# Editing a nanobody against a putative pterin-4-alpha-carbinolamine dehydratase

The starting design is a 112-residue nanobody that lies across two helical stretches of its target, a putative pterin-4-alpha-carbinolamine dehydratase from Pseudomonadota. Every structure and binding outcome here comes from a prediction model, not from an experiment.

Target sequence: MIHKLTSEERATQIAALHGWQAATGRDAIQRQFKFADFNEAFGFMTRVAIKAQEMDHHPEWFNVYDKVEITLSTHEANGVTERDIRLAAFIDSITA

Starting design: EVQLVESGGGLVQAGGSLRLSCVASGISIAHSTLAWYRQPPGNERDWVATIPRTHTRYADSVKGRFTVSRDNAKNTLYLQMNSLEPEDTATYYCWDVNNGIWGQGTLVTVSS

Modelled complex:
Amino acid sequence: MIHKLTSEERATQIAALHGWQAATGRDAIQRQFKFADFNEAFGFMTRVAIKAQEMDHHPEWFNVYDKVEITLSTHEANGVTERDIRLAAFIDSITA
Amino acid sequence: EVQLVESGGGLVQAGGSLRLSCVASGISIAHSTLAWYRQPPGNERDWVATIPRTHTRYADSVKGRFTVSRDNAKNTLYLQMNSLEPEDTATYYCWDVNNGIWGQGTLVTVSS
Repeated sequence: MIHKLTSEERATQIAALHGWQAATGRDAIQRQFKFADFNEAFGFMTRVAIKAQEMDHHPEWFNVYDKVEITLSTHEANGVTERDIRLAAFIDSITA
Repeated sequence: EVQLVESGGGLVQAGGSLRLSCVASGISIAHSTLAWYRQPPGNERDWVATIPRTHTRYADSVKGRFTVSRDNAKNTLYLQMNSLEPEDTATYYCWDVNNGIWGQGTLVTVSS
């Protein structure tokens, strides 16, 4: 059974992350990224995609040129779980 | 199997200093995002500091008093606590953000 984080657990765990915020009106976490150009943005997305497939846990995301927006939530739990936090931590580790 | 073991807690007078250690096994701390948390008696765990690859971030309540460092050769994370106040009394935990693993904690008691 996938455990949905309580509001307290979510707040506690995202405090350790960089730049992630609770999404408005939804049990999800979001972060926006801006890169030097499209090549950097796409390269970043490629690294995230490979990790997401390894975890079998995939983001909701949007890209326009040098900008990427990532939203993390666990569909089965209808909210944020530890899987979202682990993927967010990986994303932080590859973001300067 | 990732393990984190905190140590170095104890009783210290206000204004004193203490250094905590978090020894890791099963991971390389050089490639990990690690954090210190503390849990005051009867309260929730509070974030203290995060050490990523380039910049360490601190909670406002500890800035200027606490310093995080790591020794990659010993696979150990440190928390240097200076100018301790009774409000710093808590069980201190290290947390491996990447693997979701917590240590068992070490108790720090600051007497006035």

Residues are numbered sequentially along each chain, with no antibody scheme.

Most contacts center on the target's A16. From the binder's framework, Y37 hydrogen-bonds to the backbone of target T12 and leans on T12 and A16, while W47 covers target A15 and A16. Binder E44 sits against the like-charged target E8. In CDR2, T50 hydrogen-bonds to the backbone of target A16, and R57 to that of A16 and L17. In CDR3, W95 rests on target Q13 and A16, and V97 reaches target A89 on the other helix.

Each variant edits the best design so far and is compared with it.

## 1. T50E and R53K

What's the verdict on T50E with R53K, both in CDR2?

Result: Unfavorable, with weaker predicted binding.

Binder T50 bonds to the backbone of target A16, while R53 has no steady partner. The variant cannot be placed reliably, so its new contacts are unknown. A longer, charged glutamate may suit the spot beside A16 poorly, but the paired edits cannot be separated.

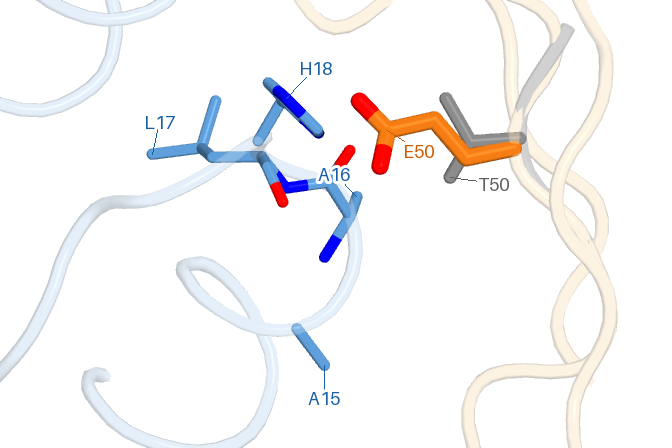
T50E laid onto the earlier design's pose near target A15, A16, L17 and H18, with the old side chain gray, the new one orange and target residues blue. Each close-up shows one of several predicted models, with close polar atoms joined by dashes; a bond that most other predictions lack is treated as absent in the text.

## 2. R57I

If we swap in R57I, in CDR2, does the binder hold the target any differently?

Result: Yes, it is predicted to lose hold.

Binder R57 hydrogen-bonds to the target backbone at A16 and L17, where a helix gives way to a loop. Helix ends typically expose carbonyl oxygens, good partners for arginine. Isoleucine's side chain cannot donate hydrogen bonds, which may be why the model finds no convincing placement.

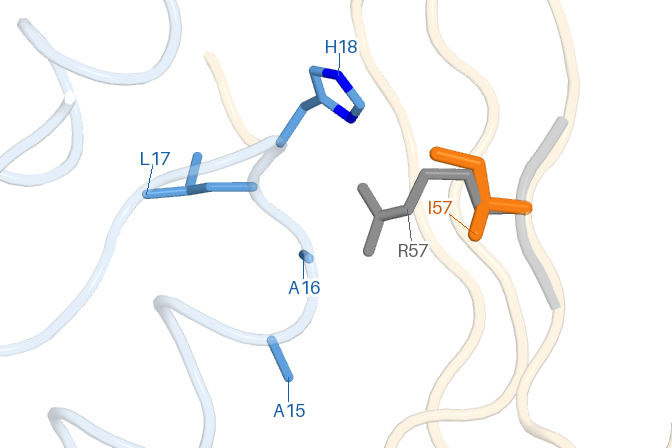
R57I laid onto the earlier pose, beside target A15, A16, L17 and H18.

## 3. A35T and R57E

Which label fits A35T in CDR1 together with R57E: beneficial, detrimental or neutral?

Result: Detrimental to predicted binding.

Binder A35 only grazes target A16, and threonine adds bulk there. Glutamate at 57 replaces a hydrogen-bond donor with a negative charge that backbone carbonyls would tend to repel. Either edit could contribute, and the modelled complex is too uncertain to show new contacts.

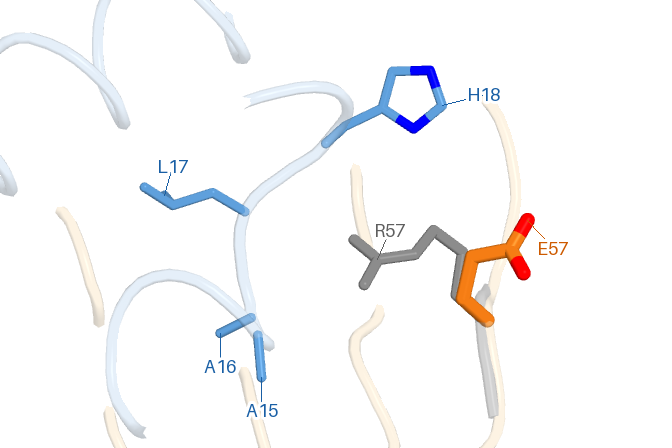
R57E laid onto the earlier pose, beside target A15, A16, L17 and H18.

## 4. P52V

What does P52V, in CDR2, do to affinity for the target?

Result: It raises predicted affinity by a large margin.

Binder P52 has no steady contact, whereas valine nestles against target S93 and the terminal A96. Other contacts appear too: binder T33 and R53 hydrogen-bond to the backbone of target A89 and S93 respectively, and binder N98 meets A89.

Valine offers a compact nonpolar surface, and removing proline frees the loop's backbone. Both may help the binder settle onto the target's last helix. P52V is carried forward.

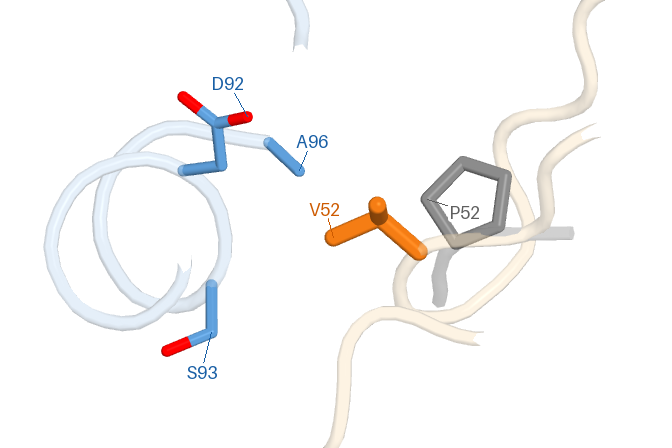
P52V with target D92, S93 and A96.

## 5. S32D and N98T

What's the verdict on S32D in CDR1 plus N98T in CDR3?

Result: Favorable, as predicted binding improves.

Binder position 32 has no lasting contact before or after. Position 98 keeps its backbone hydrogen bond to target R86, but threonine lies against F90 where asparagine lay against A89. Binder T33 now also rests on target A89, while the R53 bond to target S93 and the W95 contact with target A16 drop away.

Threonine's methyl group plausibly suits the aromatic F90, though neither edit is tested alone. Both join P52V in the best design so far.

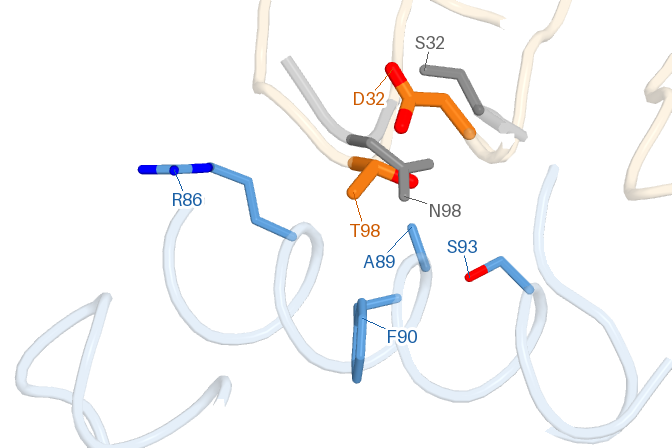
N98T and S32D, with target R86, A89, F90 and S93.

## 6. V97Y

With V97Y in CDR3, does the binder's grip change?

Result: Yes, the modelled grip weakens.

Like valine, tyrosine touches target A89, and it adds contact with I85 and a backbone hydrogen bond to R86. Elsewhere, binder W47 gains target T12 and R53 bonds to target S93 again. However, binder Y37 gives up its hold on target T12 and A16, bonding to Q13 instead. The large ring seems to shift the binder, and the new contacts apparently do not repay the loss.

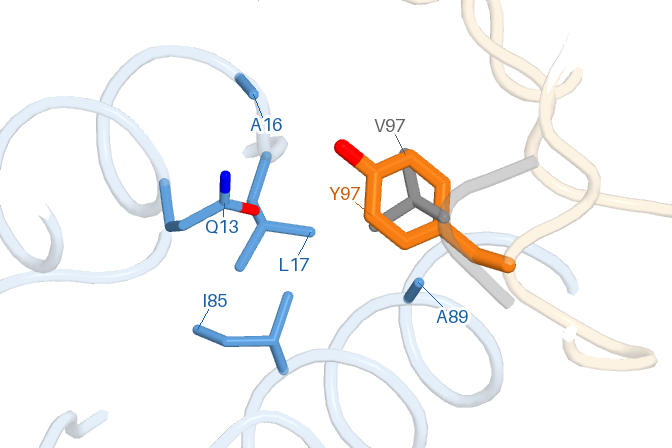
V97Y with target Q13, A16, L17, I85 and A89.

## 7. V52G and N99A

Is V52G, paired with N99A in CDR3, beneficial, detrimental or neutral?

Result: Detrimental, according to the prediction.

In the best design so far, binder V52 sits against target D92, S93 and A96. Glycine has no side chain and keeps none of those contacts. Binder position 99 just brushes target R86 either way. The lost valine is the likelier cause, although this pair does not isolate it.

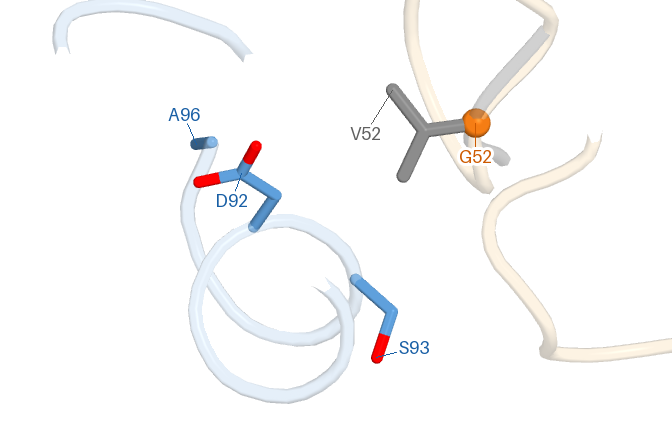
V52G with target D92, S93 and A96.

## 8. T98E

How does T98E affect affinity?

Result: It lowers predicted affinity.

Glutamate keeps threonine's backbone bond to target R86 and its contact with F90, while adding contact with A89 and a hydrogen bond to S93. Binder R53 also bonds to target S93, but T50 no longer presses against target A16. These mostly added contacts do not explain the decline. One possibility is the cost of stripping water from a charge beside the nonpolar A89 and F90.

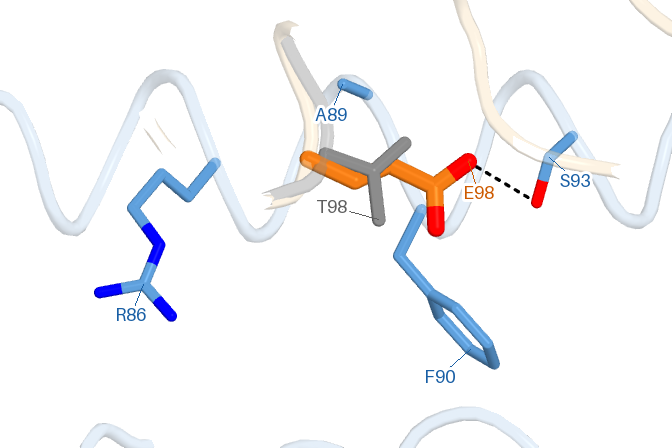
T98E with target R86, A89, F90 and S93.

## 9. T50W

What's the verdict on T50W?

Result: Strongly unfavorable, with much weaker predicted binding.

Binder T50 both touches target A16 and hydrogen-bonds to its backbone. Tryptophan removes the hydroxyl and brings a large double ring, and the variant has no dependable placement. The position probably needs a small side chain that can bond at close range.

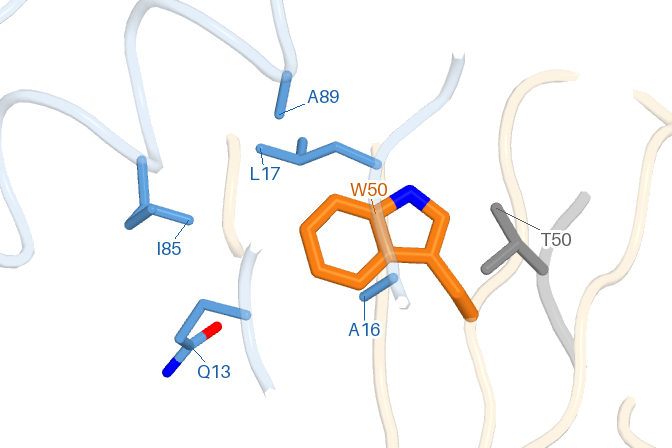
T50W with target Q13, A16, L17, I85 and A89.

## 10. T33I and R57E

If we swap in T33I, in CDR1, along with R57E, does the binder hold on differently?

Result: Yes, it is expected to lose much of its hold.

Binder T33 rests on target A89 and hydrogen-bonds to its backbone, while R57 bonds to the target backbone at A15, A16 and L17. The edits remove a side-chain donor on each side of the interface, and no trustworthy arrangement emerges. Since R57E also appears in an earlier weaker variant, T33I's own effect is unknown.

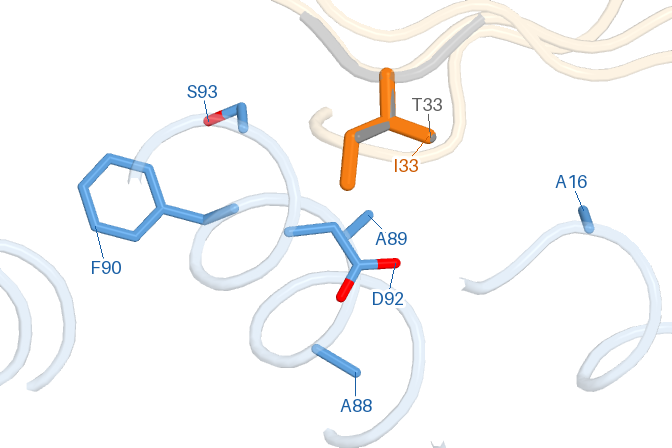
T33I laid onto the earlier pose, near target A16, A88, A89, F90, D92 and S93.

## 11. W95D

Which label suits W95D, in CDR3: beneficial, detrimental or neutral?

Result: Highly detrimental to predicted binding.

Binder W95 spans target Q13 and I85, linking the two helices. The short, charged aspartate holds neither. Binder Y37 also loses its bond to target T12 and its contact with A16, although binder H55 picks up target A96. The broad indole ring likely fills the space between the helices and helps seat the framework.

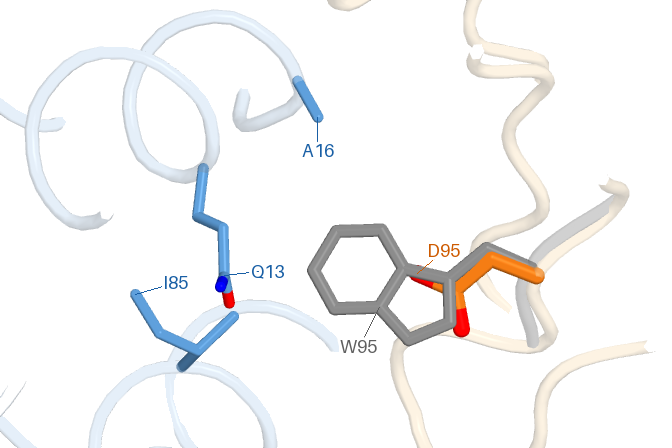
W95D with target Q13, A16 and I85.

## 12. T50V

What does T50V do to affinity?

Result: It lowers predicted affinity sharply.

Valine is nearly threonine's shape, with a methyl in place of the hydroxyl. It still touches target A16, but the hydrogen bond to that backbone is gone, and binder T98 loses target F90. Small size is evidently not enough. The hydroxyl appears to matter, and glutamate and tryptophan lack it too.

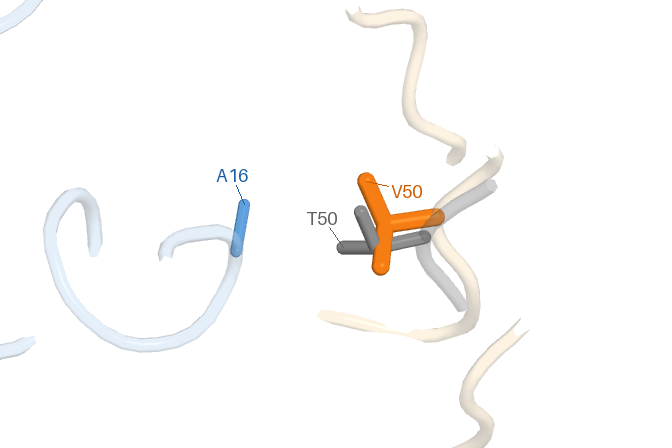
T50V with target A16.

## 13. R53K and R57L

What's the verdict on R53K combined with R57L?

Result: Very unfavorable, with far weaker modelled binding.

Binder R53 lies against target A96, and lysine preserves its charge. Leucine at 57 cannot reproduce arginine's side-chain bonds to the backbone of target A15, A16 and L17. The model cannot position this variant with confidence, as with every R57 replacement so far. That points toward position 57 without clearing R53K.

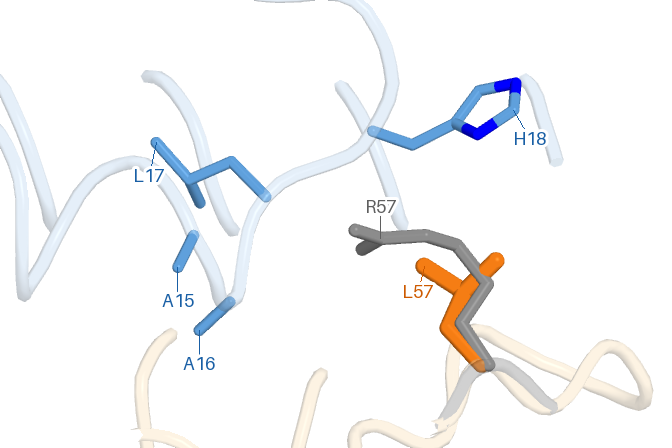
R57L laid onto the earlier pose, beside target A15, A16, L17 and H18.

## 14. N99R

Does N99R change how the binder holds the target?

Result: Not really; predicted binding stays about the same.

Asparagine and arginine alike only skim target R86. Binder R53 regains its bond to the backbone of target S93, with no evident benefit. Position 99 probably sits far enough out to tolerate a positive charge near R86. The edit is not kept.

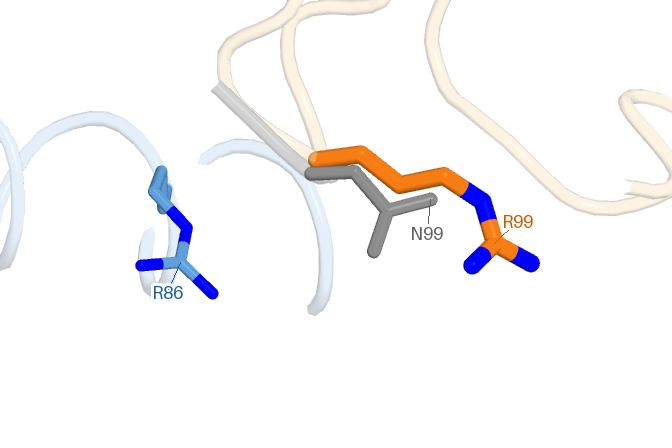
N99R with target R86.

## 15. V97T

Is V97T beneficial, detrimental or neutral?

Result: Severely detrimental in the prediction.

Threonine touches target A89 just as valine does, but puts a hydroxyl into a nonpolar contact. Binder Y37 loses its hold on target T12 and A16, while H55 gains target A96. Tyrosine at 97 dislodges Y37 from the same residues, which suggests that this position must be both compact and nonpolar to keep the binder seated.

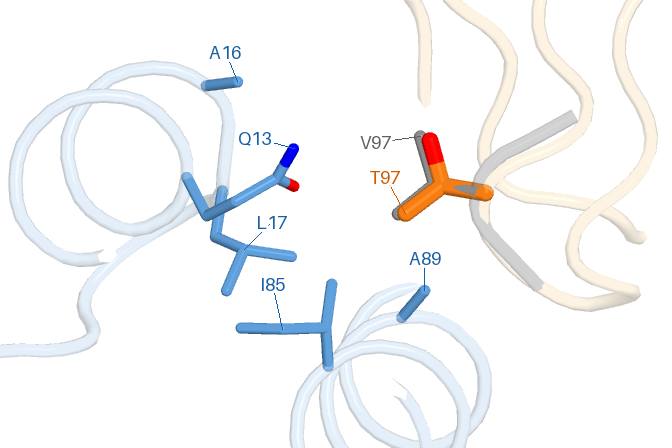
V97T with target Q13, A16, L17, I85 and A89.

## 16. A35V and R53V

What do A35V and R53V together do to affinity?

Result: They lower predicted affinity steeply.

Binder position 35 goes from grazing target A16 to pressing on it. Position 53 leaves target A96 and only brushes S93. Binder R57 gains target H18 and V97 gains target I85, but T50 stops resting on target A16 and T98 loses target F90. Crowding at 35, the shorter reach at 53, or both could be responsible.

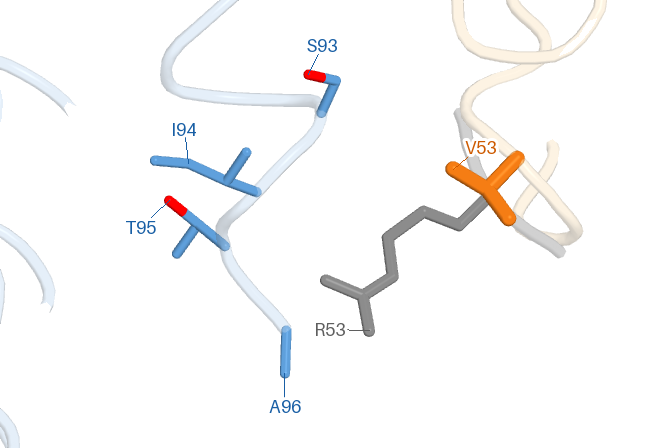
R53V with target S93, I94, T95 and A96.

## 17. A35V

What's the verdict on A35V alone?

Result: Strongly unfavorable, with much poorer predicted binding.

Valine again makes fuller contact with target A16 than alanine does, and binder T98 again loses target F90. The extra methyl groups may act as a wedge that disturbs the fit on the other helix. A35V thus suffices for a large decline, leaving R53V's share of the previous result unresolved.

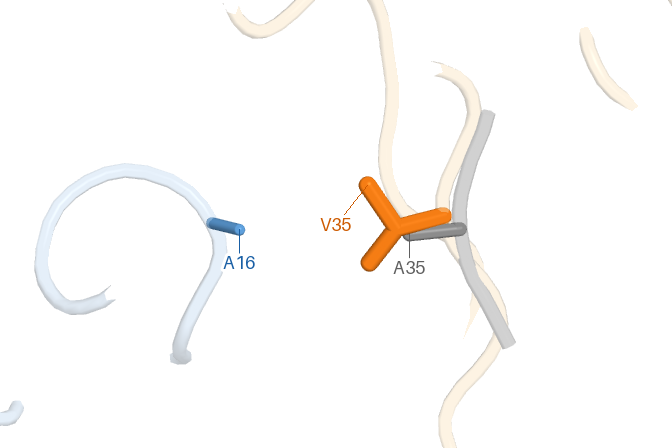
A35V with target A16.

## The final design

The best design overall is variant 5, carrying S32D, P52V and N98T. It is predicted to bind far better than the start, and its interface is modelled with confidence.

Final design: EVQLVESGGGLVQAGGSLRLSCVASGISIAHDTLAWYRQPPGNERDWVATIVRTHTRYADSVKGRFTVSRDNAKNTLYLQMNSLEPEDTATYYCWDVTNGIWGQGTLVTVSS

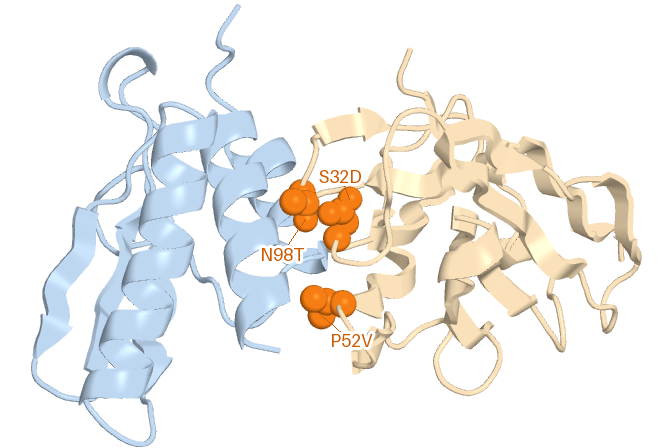
The whole final complex, with the target pale blue, the binder pale orange and the side chains that differ from the start as orange spheres.

## What this target wants from a binder

Around target T12 to L17, the predictions favor aromatic cover and hydrogen bonds to the backbone. Binder Y37 and W47 supply the cover, with Y37 also bonding to target T12. Position 50 favors threonine's small hydroxyl-bearing side chain, 57 a long donor like arginine, and 35 a residue as small as alanine. A large aromatic at 95 bridges target Q13 and I85.

Along the target's last helix, they favor compact side chains: valine at 52 against D92, S93 and A96, valine at 97 against A89, and threonine at 98 beside F90. Binder H31 and T33 add hydrogen bonds to target S93 and A89, and R53 rests on target A96, though their individual value is untested. Position 99 appears to contribute little.

The predictions disfavor extra bulk at 35, 50 or 97, a hydroxyl at 97, acidic side chains at 95 or 98, and losing the donors at 50 or 57. On this surface, added contacts often come with weaker predicted binding when established ones are disturbed.